Target, a polyketide cyclase/dehydrase from Pseudomonadota: MFNLGNMLNLGSTDPVIGKADTIIRCSSRELFKYIGEDLFQNYPKWSPEVKELAQLTSGPVKLGTVGRQVRVDQGRRSESKFKVSAFEPDVRLTFTGVSEPFRCTYELQEITPEESVKLTFSFELLELLAVMRPVEGLVRAAVKNGAVKTVQNIKQLIETDQVANTPSQ

Starting minibinder, 65 residues: MLTDEEKRRIIKRIKKFMKLVRKEGRRTGDYEKAERILKFYEEAIEDILNDKELTPEYFLKFYYK

Backbone model:
Amino acid sequence: MFNLGNMLNLGSTDPVIGKADTIIRCSSRELFKYIGEDLFQNYPKWSPEVKELAQLTSGPVKLGTVGRQVRVDQGRRSESKFKVSAFEPDVRLTFTGVSEPFRCTYELQEITPEESVKLTFSFELLELLAVMRPVEGLVRAAVKNGAVKTVQNIKQLIETDQVANTPSQ
Amino acid sequence: MLTDEEKRRIIKRIKKFMKLVRKEGRRTGDYEKAERILKFYEEAIEDILNDKELTPEYFLKFYYK
Repeated sequence: MFNLGNMLNLGSTDPVIGKADTIIRCSSRELFKYIGEDLFQNYPKWSPEVKELAQLTSGPVKLGTVGRQVRVDQGRRSESKFKVSAFEPDVRLTFTGVSEPFRCTYELQEITPEESVKLTFSFELLELLAVMRPVEGLVRAAVKNGAVKTVQNIKQLIETDQVANTPSQ
Repeated sequence: MLTDEEKRRIIKRIKKFMKLVRKEGRRTGDYEKAERILKFYEEAIEDILNDKELTPEYFLKFYYK
């Protein structure tokens, strides 16, 4: 049996995690509507790597909603299904891979009520494959960079929409 | 952005791992799986030399059977 697992277990590593946060000038309700309720409309806006996105389950986004995405990351195309595994209005959205061991979490904490929210994004790869071992540091760096871009993109989208939609004076 | 020294160190580590993959392929006779993993490492080396990020989405193909 082909077994790279022994090499993975030598000096074993924890799941790859990338995490970043930012403060966004909005309410938690506004942010959660944008990220959570309108996930299937807005996700490609803050993650331009997403080239196709479809909700496979019917009805409003909720716990158990299933989606399919096609991504192009650094010229490499991938397709995956994900499931909403936490849907806590104004507080938390988590989606996890159906067949792949990844998890994305968006956490919202109002800093100033109705005025500012701390958005924390986390990406976890819940298993390491032996094939990743020699490049694990590069993968962790890429995941961290992606998390930073994610929260910055969402901040820009929310704060730019506020300016664009606000009547002058 | 990686320095040239960082690139050389990482590529050396990848090549060491490729030797282990070749050995495992010979031991098991599973040449198709060994070739697939070696091709992945050749692509990873090329990405490193071209300053491309190795994102986790790149590894998703190893979760399908």

The target site combines an apolar surface (Phe123, Val131, Met132, Pro134, Val135, Leu138, Val139), a hydrophobic N-terminal segment (Phe2, Leu4, Met7) and a charged region (Arg71, Asp73, Arg76, Glu100). All structures and outcomes here are computed predictions, not laboratory measurements. Each round mutates the three-helix binder and is judged against the parent sequence, the best design up to that point.

Round 1 changes Glu24 to Ile, Glu57 to Asn and Tyr63 to Lys. Glu24 touches target Phe2 and Asn3, Glu57 pairs with target Arg71, and Tyr63 lies against target Pro101, Leu125 and Leu129 while hydrogen-bonding to the Glu127 backbone. Put simply, the mutations are predicted to make this binder stick far less tightly. The binder shifts, with Ile24 meeting target Leu4, Met7 and Leu8, Asn57 hydrogen-bonding to target Arg71, and Lys63 pairing with target Glu100. Lost aromatic packing may contribute, but the effects cannot be separated.

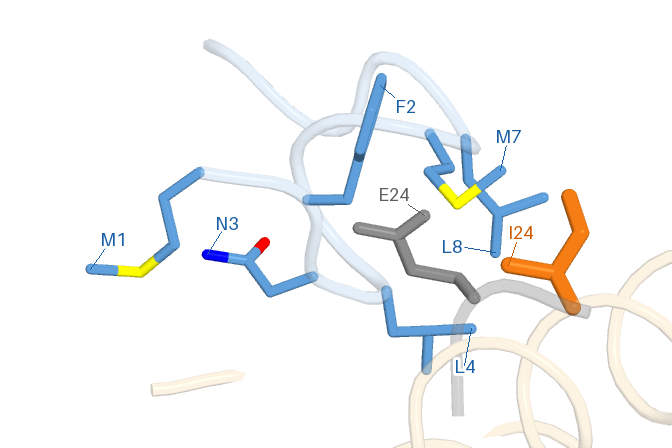
Glu24 to Ile, with the old side chain gray, the new one orange and target residues, including Phe2, Leu4 and Met7, blue. Here and below, any dashes link polar atoms that lie close in one sampled model; the description keeps to bonds found in a majority of the models.

Round 2 changes Glu57 to Arg in helix 3, where the glutamate pairs with target Arg71 but also lies near the acidic Asp73. For this mutation, the model expects binding to hold about level, and the parent sequence stays. Arg57 contacts both target residues, so reversing the charge may simply trade one repulsion for another.

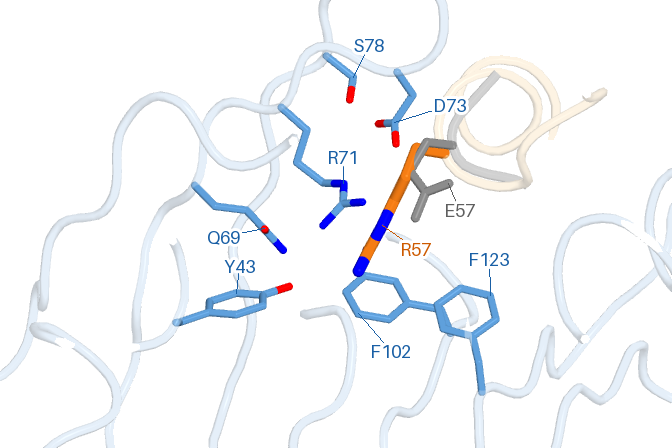
Glu57 to Arg, with target Arg71, Asp73 and Phe123.

Round 3 changes Phe17 to Ile in helix 1, where the ring rests on target Met7, Arg133 and Pro134. Carrying this mutation, the modelled complex appears far less stable than with the parent sequence. Ile17 touches target Leu8 and Pro134. Losing target Met7, or fitting a β-branched side chain here, may be the cost.

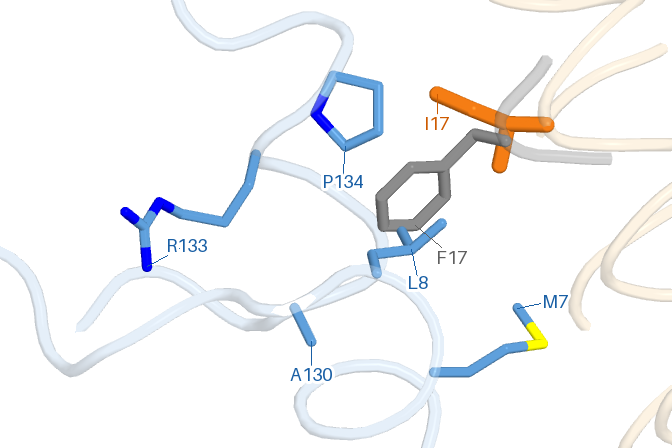
Phe17 to Ile, with target Met7, Leu8, Arg133 and Pro134.

Round 4 changes Tyr41 to Met in helix 2. The tyrosine sits against target Val131 and Pro134 and hydrogen-bonds to the Val131 backbone. The prediction: likely a poorer binder than the parent sequence. Met41 only grazes those residues, suggesting that a flexible apolar chain cannot replace the ring and its hydroxyl.

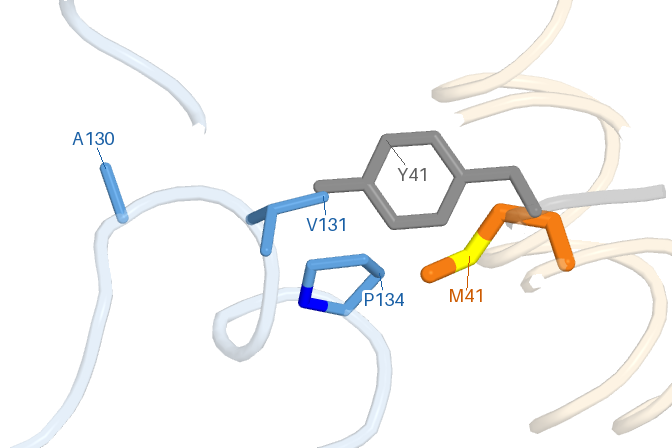
Tyr41 to Met, with target Ala130, Val131 and Pro134.

Round 5 changes Tyr41 to Leu, Thr55 to Ser and Tyr63 to Pro. Both tyrosines bond to the target backbone, while loop residue Thr55 brushes target Asp73, Gln74 and Ala142. In short, this binder is predicted to stick much less tightly. It moves, and Ser55 hydrogen-bonds to target Asp73, but neither Leu41 nor Pro63 keeps a lasting contact. Losing both tyrosines is a plausible cause, and proline may also disturb helix 3.

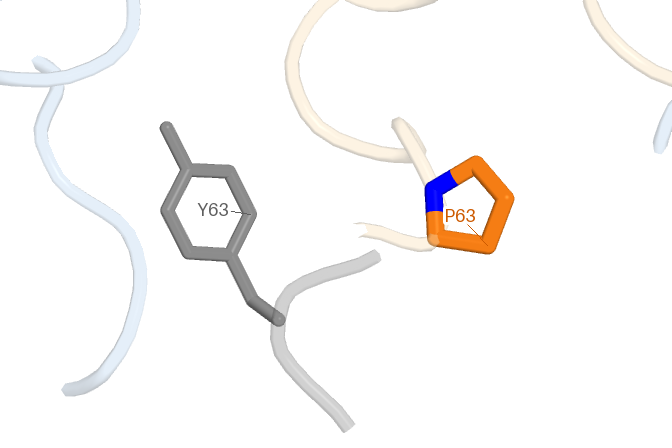
Tyr63 to Pro, with the old binder overlaid on the new pose and no target residue near enough to draw.

Round 6 changes Phe59 to Ile, at a helix 3 position facing target Met132, Val135 and Val139. The model expects binding to remain about the same, and the mutation is not kept. Ile59 still reaches target Met132 and Val139, so a smaller hydrophobic group seems sufficient.

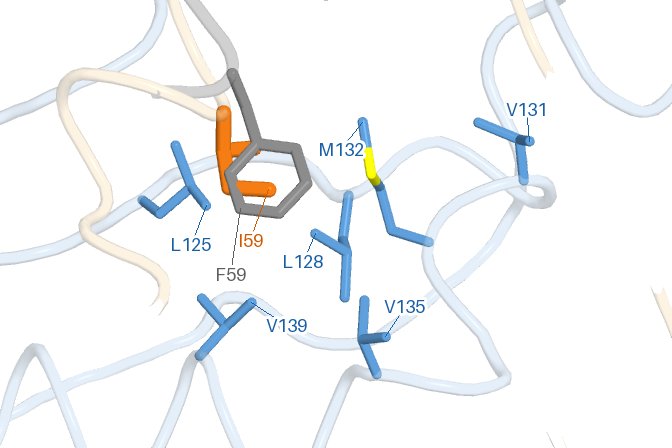
Phe59 to Ile, with target Met132, Val135 and Val139.

Round 7 changes Pro56 to Ala at the start of helix 3, against target Phe123 and Val143. With alanine, the computed complex appears more stable, and this design becomes the parent sequence. Ala56 keeps both partners, but the binder resettles, bringing its Val21 to target Leu8 and its Glu24 to target Asn6 and Met7. The gain may come from this repositioning, since the local contacts do not explain it.

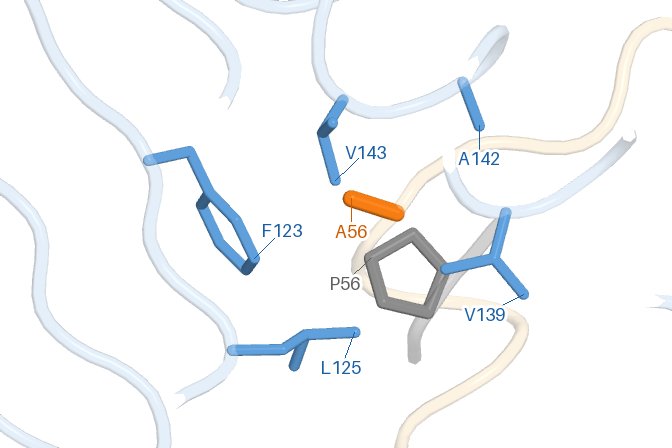
Pro56 to Ala, with target Phe123, Val139 and Val143.

Round 8 changes Leu20 to Phe, Glu53 to Met and Tyr63 to Arg. Leu20 touches target Met7, and loop residue Glu53 pairs with target Lys149 and bonds through its backbone to target Gln74. Tyr63 contacts target Glu100, Pro101, Glu127, Leu129 and Met132. The predicted result: likely a far poorer binder than the parent sequence. In a shifted pose, Phe20 adds target Phe2, Met53 only skims target Gln74, and Arg63 keeps target Pro101 and pairs with Glu127. The new salt bridge apparently cannot offset the lost interactions.

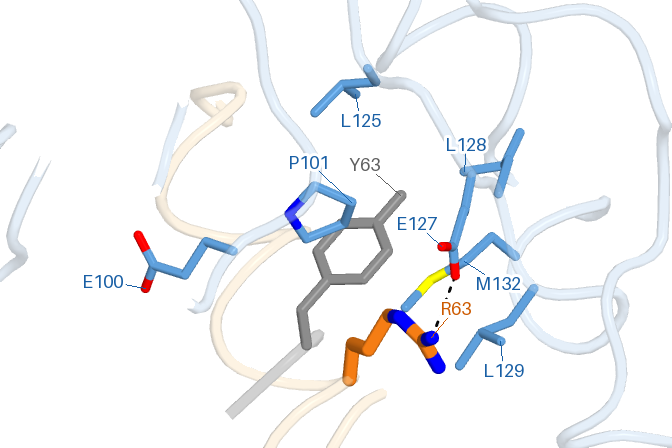
Tyr63 to Arg, with target Pro101, Glu127, Leu129 and Met132.

Round 9 changes Glu43 to Asp, Glu53 to Ile and Tyr58 to Asn. Glu43 and Tyr58 both contact target Arg76, and Glu53 pairs with target Lys149. Put simply, the binder is expected to hold the target far less tightly. Asp43 preserves the salt bridge to target Arg76, but Ile53 retains only its backbone hydrogen bond and Asn58 scarcely reaches the target. Either the lost charge pair or the lost ring could be responsible.

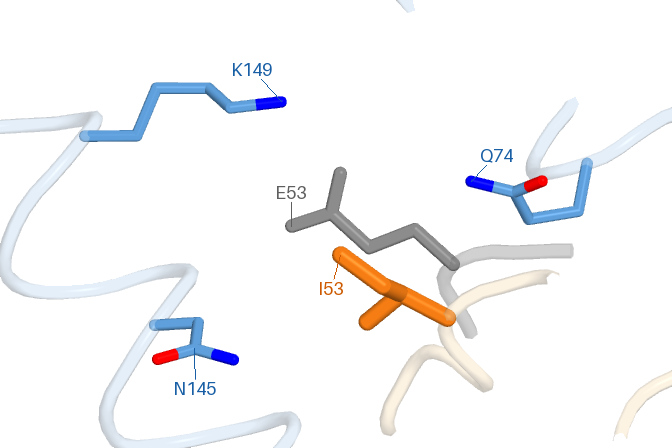
Glu53 to Ile, with target Gln74, Asn145 and Lys149.

Round 10 changes Glu57 to Asp, shortening the side chain paired with target Arg71. The model expects binding to rise, and Asp57 joins Ala56 in the parent sequence. The salt bridge persists, and Asp57 now also presses against target Asp73, despite like charges there and at target Glu49. The shorter chain may seat helix 3 more snugly.

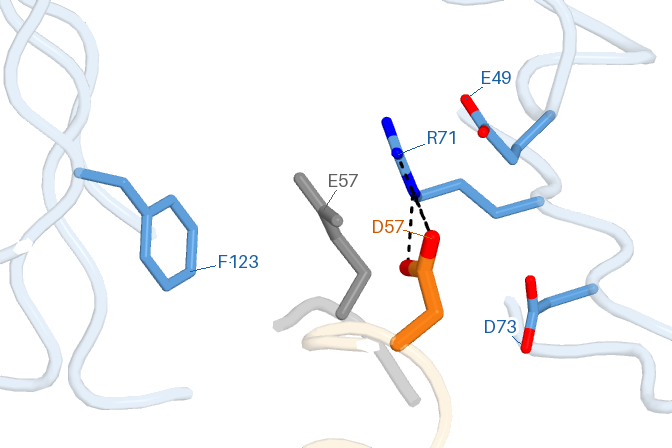
Glu57 to Asp, with target Glu49, Arg71 and Asp73.

Round 11 changes Tyr64 to Arg in the C-terminal loop, beside target Ser78 and Glu100. Carrying arginine, the modelled complex appears less stable than with the parent sequence. Arg64 keeps both contacts and adds a salt bridge to target Glu100. That pair may not repay the cost of ordering and desolvating a long charged chain.

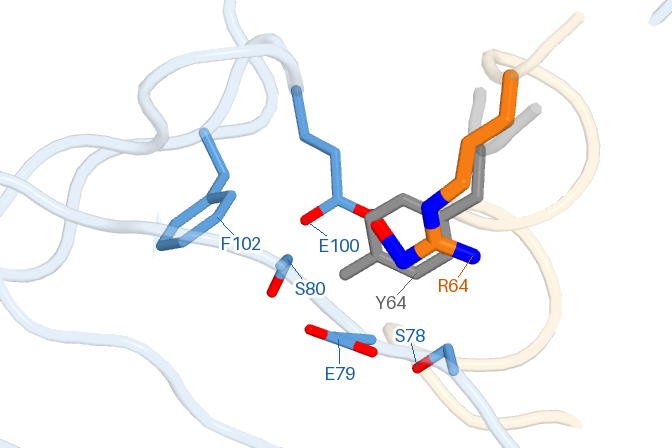
Tyr64 to Arg, with target Ser78, Glu100 and Phe102.

Round 12 changes Leu20 to Lys in helix 1, where the leucine now touches target Phe2. The prediction for lysine: likely a weaker binder than the parent sequence. Lys20 lies against target Leu4 instead, and its charge probably suits this apolar segment poorly.

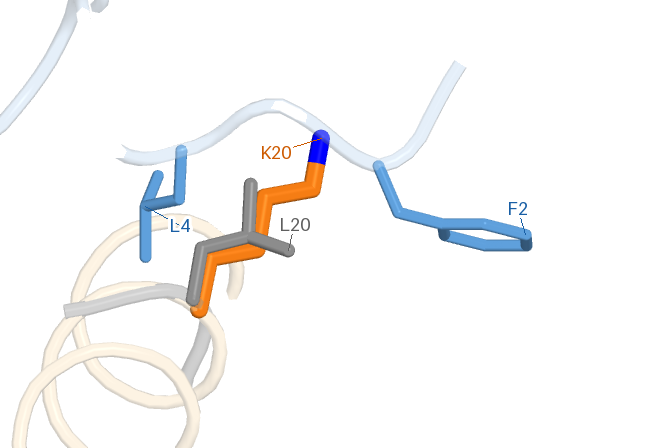
Leu20 to Lys, with target Phe2 and Leu4.

Round 13 changes Val21 to Met, Arg27 to Trp and Phe59 to Met. Val21 touches target Phe2, Arg27 has no consistent partner, and Phe59 covers target Val135, Leu138, Val139 and Ala142. Together, the mutations are predicted to loosen the binder's grip greatly. The pose changes, with Met21 on target Leu4, Met59 on target Met132 and Val139, and Trp27 unengaged. Binder Thr55 also loses a hydrogen bond to target Asp73, but no single cause can be assigned.

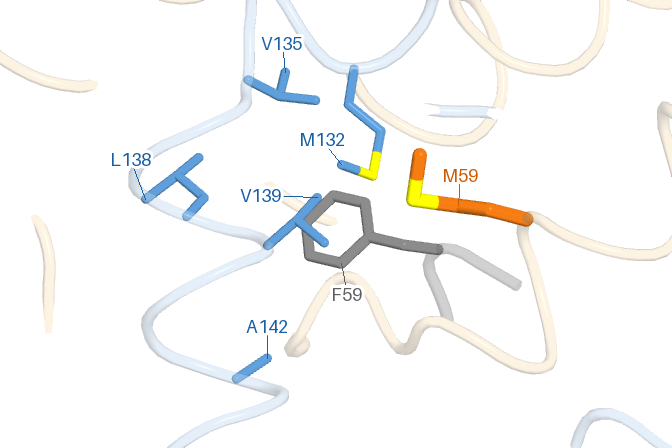
Phe59 to Met, with target Met132, Val135, Leu138 and Val139.

Round 14 changes Leu54 to Phe, at a loop position lightly touching target Leu138 and Ala142. The model expects binding to hold roughly steady, so leucine stays. Phe54 settles onto target Leu138 while binder Phe59 loses target Ala142, and these effects may cancel.

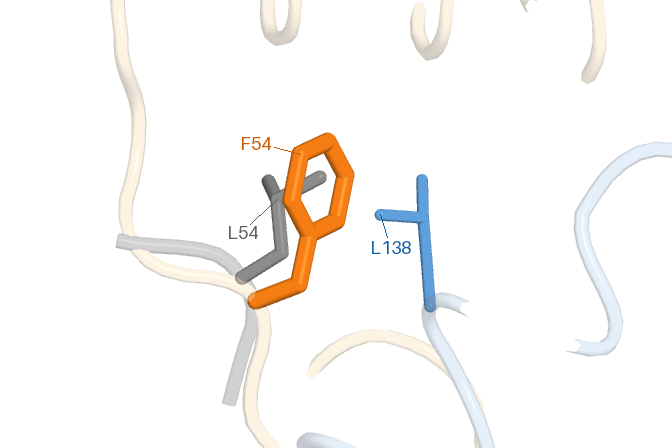
Leu54 to Phe, with target Leu138.

Round 15 changes Asp57 to Asn, where the aspartate pairs with target Arg71 and touches Asp73. Carrying the amide, the computed complex appears far less stable than with the parent sequence. Asn57 still touches target Arg71, without a salt bridge. Because size hardly changes, charge probably matters in this pose, although the earlier tolerance of arginine suggests that its importance depends on context.

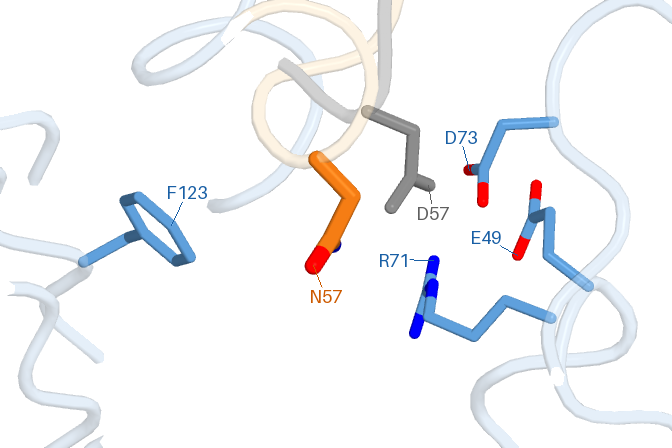
Asp57 to Asn, with target Glu49, Arg71 and Asp73.

Round 16 changes Phe17 to Asn, Ala44 to Val and Tyr64 to Arg. Phe17 contacts target Phe2, Met7 and Pro134, Ala44 in helix 2 has no regular partner, and Tyr64 touches target Ser78 and Glu100. The prediction: likely a better binder than the parent sequence, so all three are kept. Asn17 retains target Met7 and Pro134, Val44 grazes target Val135, and Arg64 pairs with target Glu100 and hydrogen-bonds to Ser78. Since Arg64 alone is unfavorable, the gain presumably depends on one or both accompanying mutations.

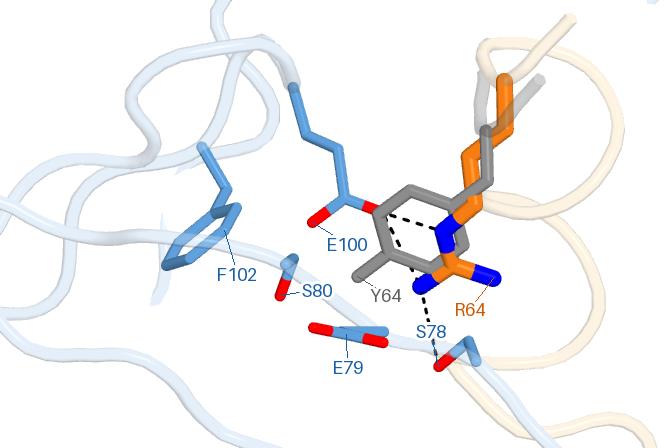
Tyr64 to Arg in the triple mutant, with target Ser78, Glu100 and Phe102.

The best design carries Asn17, Val44, Ala56, Asp57 and Arg64. Its interface is modelled with confidence, and it is predicted to bind far better than the starting design.

Final sequence: MLTDEEKRRIIKRIKKNMKLVRKEGRRTGDYEKAERILKFYEEVIEDILNDKELTADYFLKFYRK

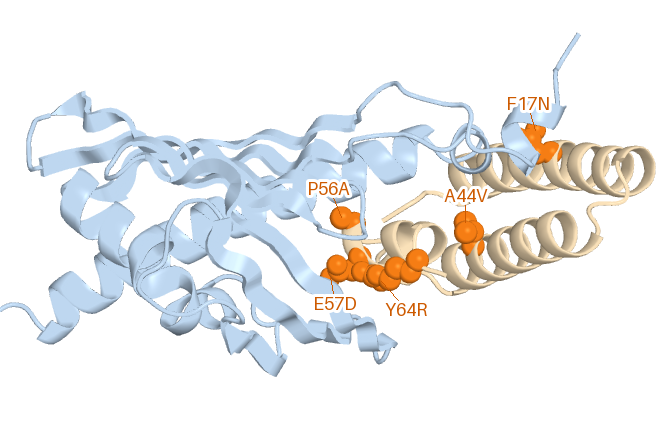
The whole final complex, with the target pale blue, the binder pale orange and side chains that differ from the start as orange spheres.

The predictions favor tyrosines at binder positions 41 and 63, where ring packing accompanies hydrogen bonds to the target backbone, although only position 41 is tested alone. At the start of helix 3 they favor short side chains, with Ala56 against target Phe123 and Asp57 paired with target Arg71. Binder positions 20 and 59 suit hydrophobic residues, with Phe or Ile serving at 59, and Glu53 appears worth keeping opposite target Lys149. Asn17, Val44 and Arg64 are supported only as a set. As single changes to the binder, Ile17, Lys20, Met41, Asn57 and Arg64 are disfavored. Swapping a tyrosine for a charged residue deserves caution, because a new salt bridge does not by itself ensure stronger predicted binding.